The surface that the binder covers combines two kinds of ground. One is an exposed strand with the loop leading into it, largely nonpolar. The other is helical, and its outward side mixes nonpolar side chains with polar and positively charged ones. This surface belongs to a putative pre-16S rRNA nuclease from Bacteroidota. The binder is a small helical protein of 91 residues. All structures and binding outcomes described here were computed by models, and none has been confirmed by experiment.

Target sequence: MARILSIDYGAKRCGIAITDPMRVLAYPLTTVHKKDLLNFVIDYCLQNEVDTIVIGEPINNNEKLSPIEIEIQGFINQLEKKLSTVDIVRIDESFTSKMAVRVMIDAGAKKKQRQKKENIDKISAAIILQDYLKMLEL

Starting binder sequence: SLREQLEKLLSAKSAEEFRRRLRNLLSYRVKFLAGFEEDVIEIMFKVIANSFIDMAAEMRGMLPGEINPEERERIIEEVFEELKEELLRSR

This is the structural model for those sequences.
Amino acid sequence: MARILSIDYGAKRCGIAITDPMRVLAYPLTTVHKKDLLNFVIDYCLQNEVDTIVIGEPINNNEKLSPIEIEIQGFINQLEKKLSTVDIVRIDESFTSKMAVRVMIDAGAKKKQRQKKENIDKISAAIILQDYLKMLEL
Amino acid sequence: SLREQLEKLLSAKSAEEFRRRLRNLLSYRVKFLAGFEEDVIEIMFKVIANSFIDMAAEMRGMLPGEINPEERERIIEEVFEELKEELLRSR
Repeated sequence: MARILSIDYGAKRCGIAITDPMRVLAYPLTTVHKKDLLNFVIDYCLQNEVDTIVIGEPINNNEKLSPIEIEIQGFINQLEKKLSTVDIVRIDESFTSKMAVRVMIDAGAKKKQRQKKENIDKISAAIILQDYLKMLEL
Repeated sequence: SLREQLEKLLSAKSAEEFRRRLRNLLSYRVKFLAGFEEDVIEIMFKVIANSFIDMAAEMRGMLPGEINPEERERIIEEVFEELKEELLRSR
């Protein structure tokens, strides 16, 4: 079965997660700088069997389209031009456990701040993806 | 199969039986975590465990409050501590 890839799209860095081929587990893959994201995702999907990319929809209580959401829409447009056979799915992050886990990680200071942020990003992507897999099973 | 194990998970008649079934469900499936840093292992283990329990609860039509959150978290932590030594030895 084709894998599902997820992206936690951040201001500077983006966390990436991937499923196993049976789509049972989501696990952290890597964290990339935003400038490298497009090429990384295109290359990964060309070298691996991926049929779906899940991208988080940021929580926004201002009701105004955020700058990061504008960036995500532009990124999706570029993905669709290069990966015409891959479905792009958005998931509302308010329905994921991402924020609760980020709070837990922030409360536990076990590592240097930079390494902690990079781990948080790819773990966040895995959380989004695991919640998506749960929705598919149900 | 995963579905069969999920269907049996919440039919446990005691906390100890639930803990044992949760451990059996997770033990071979989380072996890939051995390749990650220890804090990533713990976080991802808990994410996976909660995802499986939520799936099992939904399959049985259970309401959110029917599983005590604090007891559930404690059992997940107990299973993690048991499996952590196996994961670290397998590195």

On the target, V24 and L25 lie in the loop and A26, Y27, P28 and L29 in the strand. The helical part contributes I105, Q115, N119, K122, I123, A126, I127, Q130, K134 and E137. The starting binder met this surface mainly through its third helix. There, V40, I43, M44 and V47 lay against the target's helical residues, while I48 and F52 reached the loop. Binder L2, F32 and F36 added nonpolar contacts with the loop and strand. Around them were charged pairs: binder R3 with target E137, binder E37 with target K111, and binder D54 with target K134. This design was the first current lead.

The first mutant combined F36M, D39Q and D54V. In the current lead, F36, in a loop, sat against the target's P28. D39, at the start of helix 3, lay against K111, and D54, further along that helix, formed a salt bridge with K134. The triple mutant is expected to reduce affinity strongly, and the lead was retained. The model could not place it reliably, so its new contacts are unknown. Removing two negative charges that faced target lysines may have contributed, but the three mutations cannot be separated.

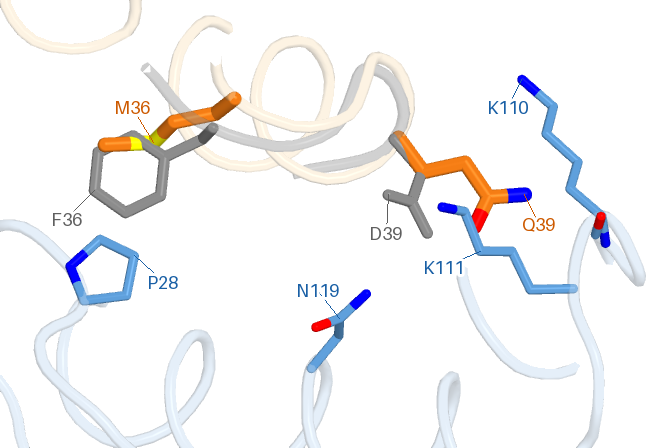
Binder mutations F36M and D39Q near target residues P28, K110, K111 and N119, with old side chains gray, new ones orange and the target's residues blue. These views use one predicted model apiece and draw its polar contacts as dashes; the discussion ignores those that don't recur across predictions.

The next mutant carried L2K, D39E and V40K. L2, in helix 1, touched the target's V24; D39 lay against K111; and V40, in helix 3, was in contact with N119 and I123. Together the changes are predicted to be strongly deleterious, and the lead stayed in place. No trustworthy arrangement of the mutant emerged. D39E kept its negative charge, whereas the other two mutations put positive charges where nonpolar side chains had met nonpolar target residues, a plausible source of the loss.

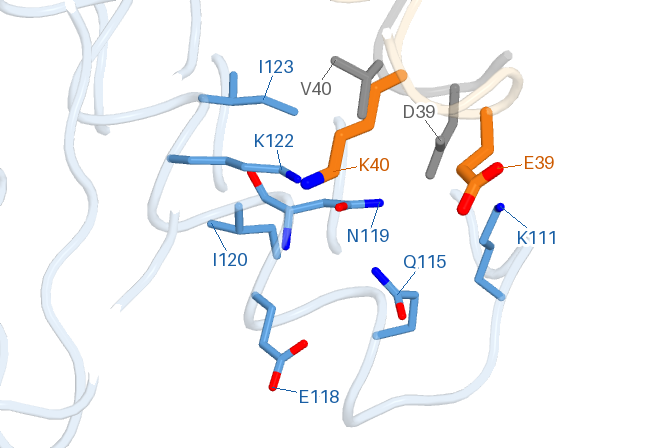
Binder mutations D39E and V40K near target residues K111, Q115, N119, K122 and I123.

S51N was then made alone. S51, in helix 3, had contacted the target's Q130 and formed an H-bond with it. The mutation is expected to reduce affinity, by a plain rather than a large margin, and was not kept. The predicted pose was too uncertain to show what N51 did. Both residues are polar, so a change in polarity does not account for the result; the larger size of asparagine might.

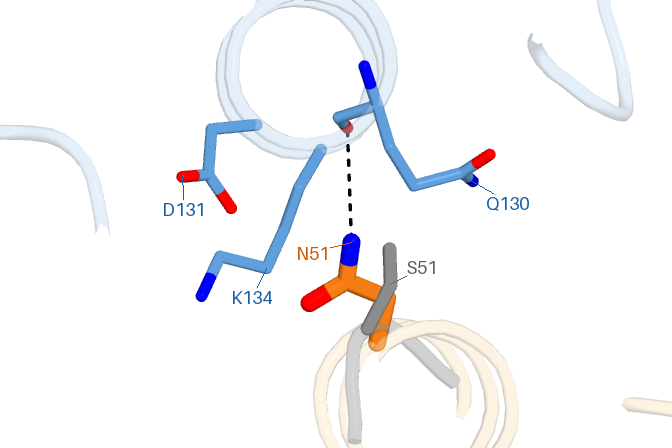
Binder mutation S51N near target residues Q130, D131 and K134.

E37I replaced an acidic loop residue with a nonpolar one. E37 had paired with the target's K111 in a salt bridge and formed an H-bond with N119. This mutant is predicted to be highly deleterious, leaving the current lead unchanged. Its position on the target could not be modelled with confidence. Isoleucine can offer neither the charge nor the H-bond, which probably explains much of the loss.

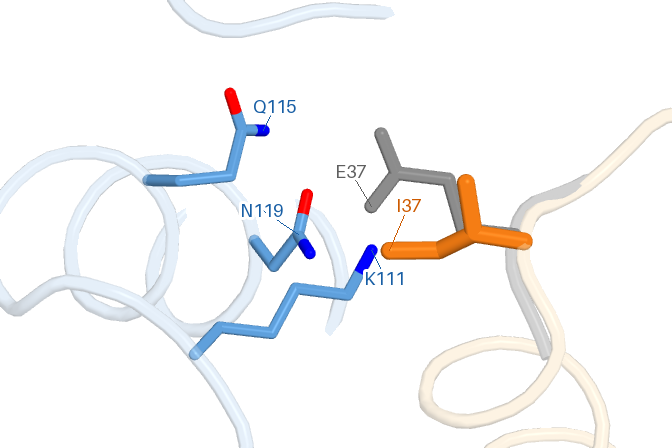
Binder mutation E37I near target residues K111, Q115 and N119.

In D54Y, an aromatic residue took the place of the aspartate whose salt bridge reached the target's K134. A large drop in affinity is expected, and the mutation was set aside. The interface of Y54 remained unresolved in the model. Loss of the negative charge opposite a lysine is the simplest explanation, although the greater bulk of tyrosine may also matter.

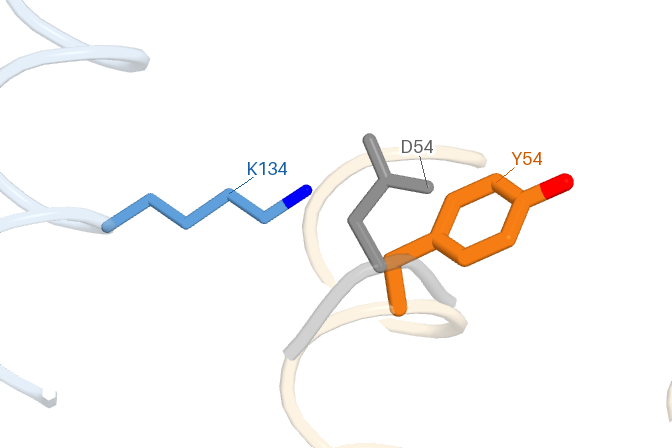
Binder mutation D54Y near target residue K134.

D39S tested the start of helix 3 by itself. D39 had rested against the target's K111, and serine is smaller and uncharged. The mutant is predicted to be strongly deleterious, so aspartate remained. Here too the model gave no dependable placement from which to read contacts. The likely reason is that serine lacks the negative charge that suited the nearby lysine.

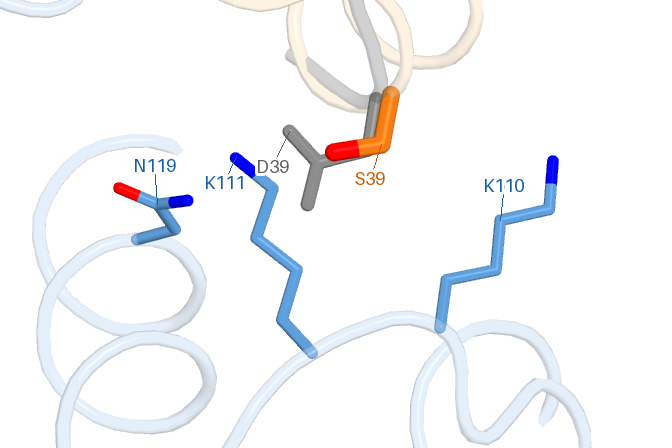
Binder mutation D39S near target residues K110, K111 and N119.

F36Q exchanged the loop phenylalanine, which had lain against the target's P28, for a polar side chain. The mutation is expected to enhance affinity by a large margin, and the mutant became the current lead. Q36 formed H-bonds with the backbone of P28 and with K122. Elsewhere, binder F32 gained contact with target D20, and M44 with I123, while D39 lost K111, V47 lost Q130 and F52 lost L25. The probable benefit is that a polar side chain could satisfy polar groups that phenylalanine could not.

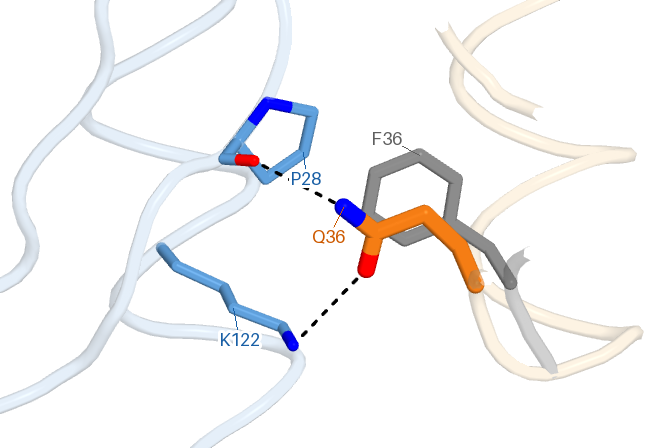
Binder mutation F36Q near target residues P28 and K122.

With Q36 in place, F32P was made in helix 2. F32 now touched the target's D20, P21 and Y27. The change is predicted to be neutral, and the lead was kept as it was. P32 retained only the contact with Y27. The smaller proline gave up some surface, but the contact with the aromatic Y27 may have been the part that counted.

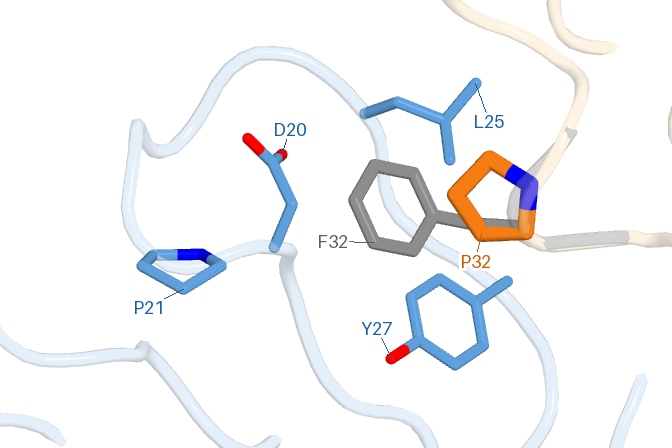
Binder mutation F32P near target residues D20, P21, L25 and Y27.

F32P returned alongside E37D and S51N. Before the change, F32 met D20, P21 and Y27; E37 formed H-bonds with Q115 and N119; and S51 both touched and H-bonded with Q130. The combination is predicted to be beneficial, a plain gain, and it became the current lead. P32 kept Y27. D37 kept both H-bonds and also lay against N119, while N51 stayed beside Q130 without the H-bond. The binder's R29 gained an H-bond from its backbone to Y27, and L33 gained contact with Y27 and P28. In exchange, R3 lost its salt bridge and H-bond with E137, and D54 lost its salt bridge with K134. Since F32P alone had been neutral, the gain probably depended on E37D, S51N or the combination, but no mutant isolates which.

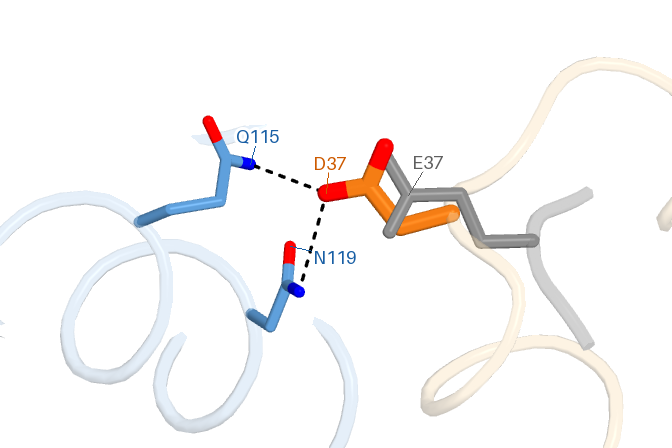
Binder mutation E37D near target residues Q115 and N119.

Another triple mutant joined D37Y, I48L and N51S. D37 held Q115 and N119, I48 sat against L25 and Y27 of the target's loop and strand, and N51 touched Q130. This mutant is expected to reduce affinity severely, and none of its changes was carried forward. The model was not sure enough of the complex to define new contacts. Replacing the small acidic D37 with a bulky aromatic residue is a reasonable suspect, though the effect of each mutation remains unknown.

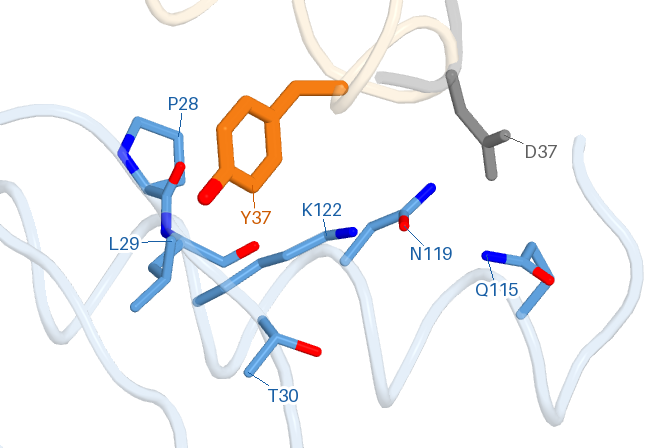
Binder mutation D37Y near target residues P28, Q115, N119 and K122.

D39E was next tested alone. In this lead, D39 formed an H-bond with the target's N119. The mutation is predicted to be neutral, and aspartate was retained. E39 preserved that H-bond, although binder D37 lost its own with Q115. The two acids carry the same charge, which probably explains why the exchange was tolerated.

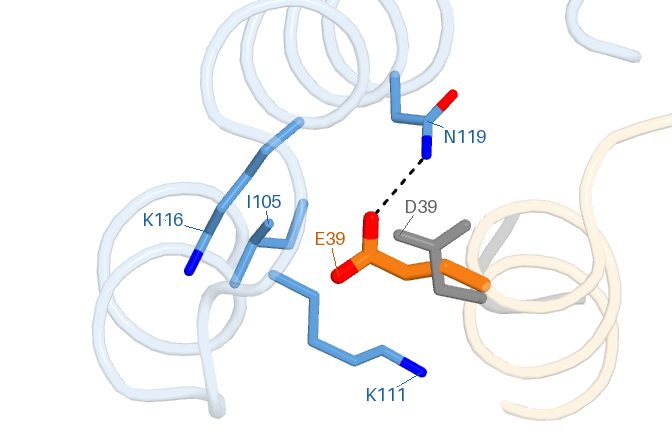
Binder mutation D39E near target residues I105, K111, K116 and N119.

The same D39E was then combined with L2W and P32Y. L2 touched V24, P32 touched Y27, and D39 held N119. Together these mutations are predicted to be deleterious, to a plain degree, and the lead did not change. W2 still met V24, Y32 reached D20, P21 and Y27, and E39 touched K111 while keeping its H-bond with N119. D37 gained a salt bridge with K111 but lost contact with Q115 and N119, and V47 lost I127. As D39E alone had been neutral, the two added aromatic residues, or the combination, are the likelier cause.

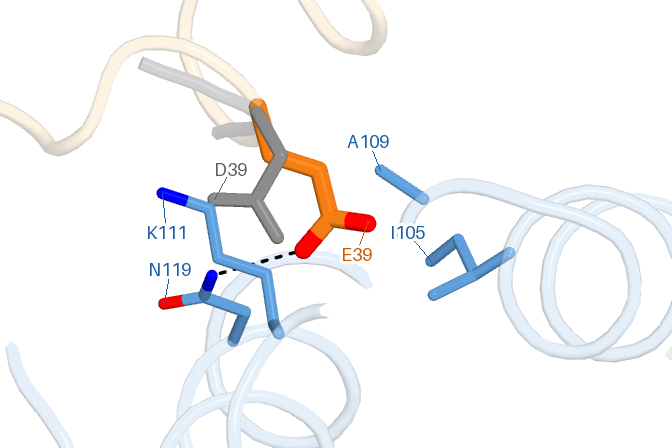
Binder mutation D39E, from the mutant that also carries L2W and P32Y, near target residues I105, A109, K111 and N119.

V40Y placed a large aromatic side chain in helix 3, where V40 lay against the target's P28, N119 and I123. The mutation is expected to reduce affinity greatly, and valine stayed. Y40 kept P28 and I123 and formed an H-bond with the backbone of A26, but the whole binder shifted. P32 gained L25, M44 gained I127 and V47 gained Q130, while R29 lost its backbone H-bond to Y27 and L33 lost both Y27 and P28. Tyrosine was probably too large for the space that valine filled.

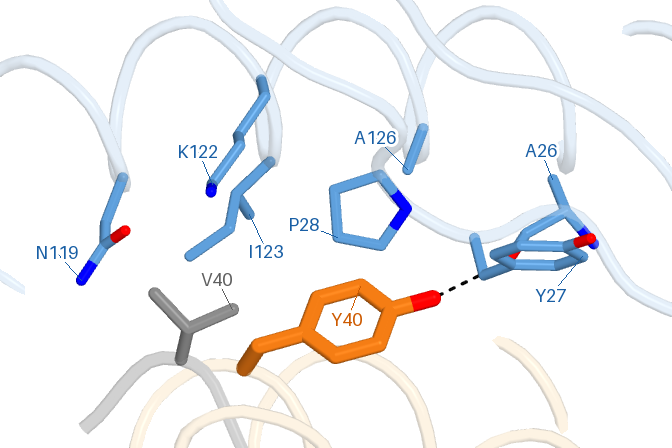
Binder mutation V40Y near target residues A26, P28, N119, I123 and A126.

M59L lies near the end of helix 3, and M59 had no steady contact with the target. The mutation is predicted to be neutral and was not adopted. L59 made no steady contact either, which fits a position away from the interface where one nonpolar residue replaced another.

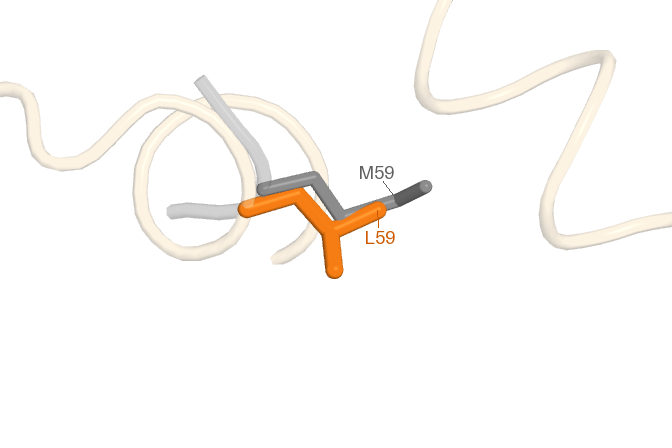
Binder mutation M59L, with no target residue close enough to be drawn.

V40Q returned to the valine that touched P28, N119 and I123, this time with a polar replacement. A large loss of affinity is expected, and the lead was unchanged. No firm pose was available to show where Q40 pointed. A polar side chain probably suits the nonpolar P28 and I123 poorly.

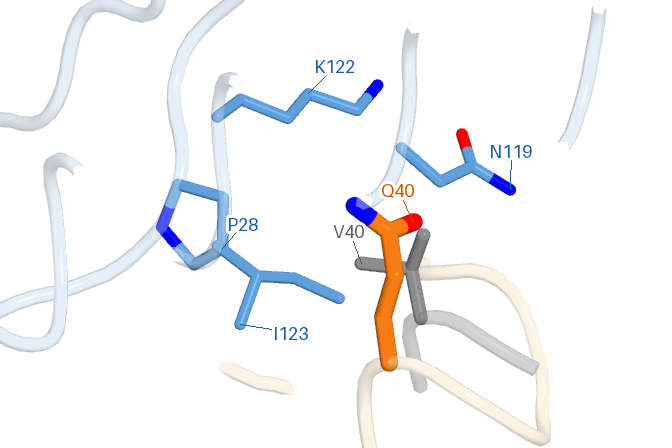
Binder mutation V40Q near target residues P28, N119, K122 and I123.

G35E introduced a negative charge into the loop before Q36, where G35 had no steady contact with the target. The mutant is predicted to be essentially neutral, and glycine was kept. E35 found no steady partner. D37 lost its contact with N119, though not its H-bonds, and V40 lost P28. The lack of direct contact by either residue probably accounts for the small effect.

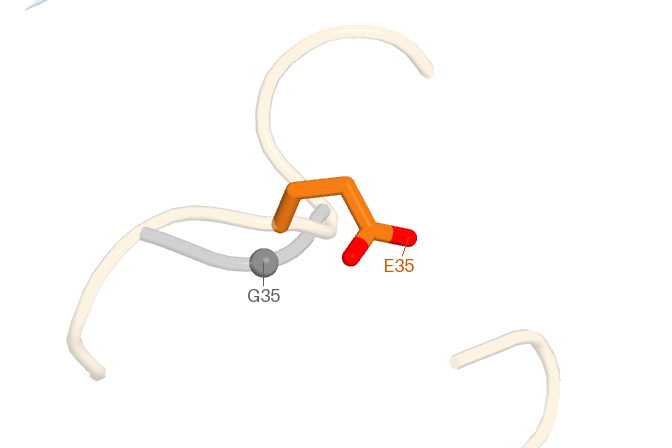
Binder mutation G35E, with no target residue close enough to be drawn.

V40F, M44Y and F52R were made together in helix 3. V40 touched P28, N119 and I123; M44 touched P28, I123 and A126; and F52 lay against V24 and L25. The triple mutant is predicted to be strongly deleterious, so the lead stood. Its binding arrangement could not be established. Larger aromatic residues at two tightly used positions and a charge facing the nonpolar loop may all have contributed, but their shares cannot be assigned.

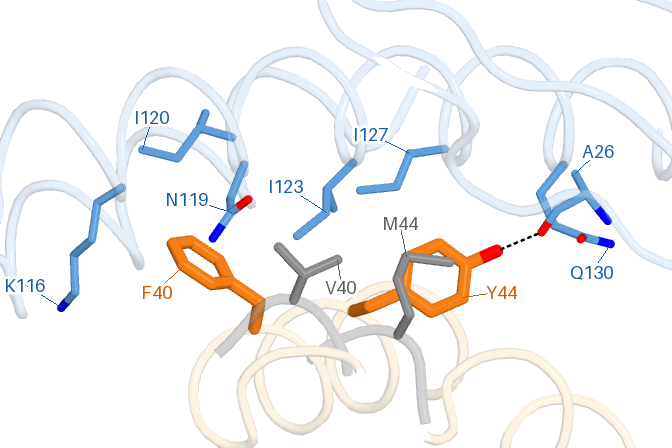
Binder mutations V40F and M44Y near target residues A26, N119, I123, I127 and Q130.

The best design overall was therefore the current lead carrying F32P, F36Q, E37D and S51N. It is predicted to bind far better than the starting design, and its modelled interface is confident.

Final binder sequence: SLREQLEKLLSAKSAEEFRRRLRNLLSYRVKPLAGQDEDVIEIMFKVIANNFIDMAAEMRGMLPGEINPEERERIIEEVFEELKEELLRSR

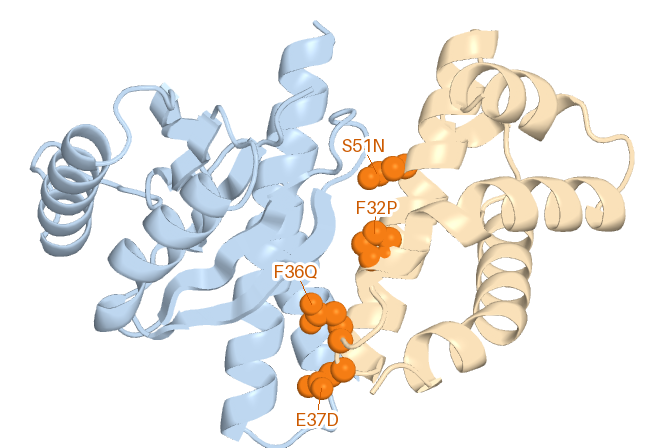
The whole final complex, with the target pale blue, the binder pale orange and the side chains that differ from the start shown as orange spheres.

For this target, the predictions favor a nonpolar core on helix 3, bordered by polar and acidic residues. Position 40 gives the clearest lesson: valine fits between P28, N119 and I123, and every replacement tried, whether charged, polar or aromatic, was predicted to be strongly deleterious, alone or in combination. I43, M44, V47, I48 and F52 complete the nonpolar core, but I43 and V47 were never mutated and the others changed only in combinations, so their individual needs are less certain.

At position 36, a side chain able to form H-bonds is favored, as glutamine reached both the P28 backbone and K122. Position 37 favors an acid that can hold Q115 and N119; isoleucine failed there in the predictions, and tyrosine did so within a combination. Position 39 also favors an acid: glutamate was neutral alone, whereas serine was strongly unfavorable.

Other positions call for more caution. Proline at 32 was tolerated and kept Y27, while tyrosine there was tested only in an unfavorable combination. S51N was unfavorable alone in the starting design yet part of a later favorable set, so its value seems to depend on its surroundings. D54Y was strongly unfavorable early on, but the final design no longer shows the salt bridge to K134, leaving the importance of that charge unsettled. Positions 35 and 59, without steady contacts, offered little predicted gain. The changes to avoid first are bulk or polarity at 40 and loss of the acids at 37 and 39.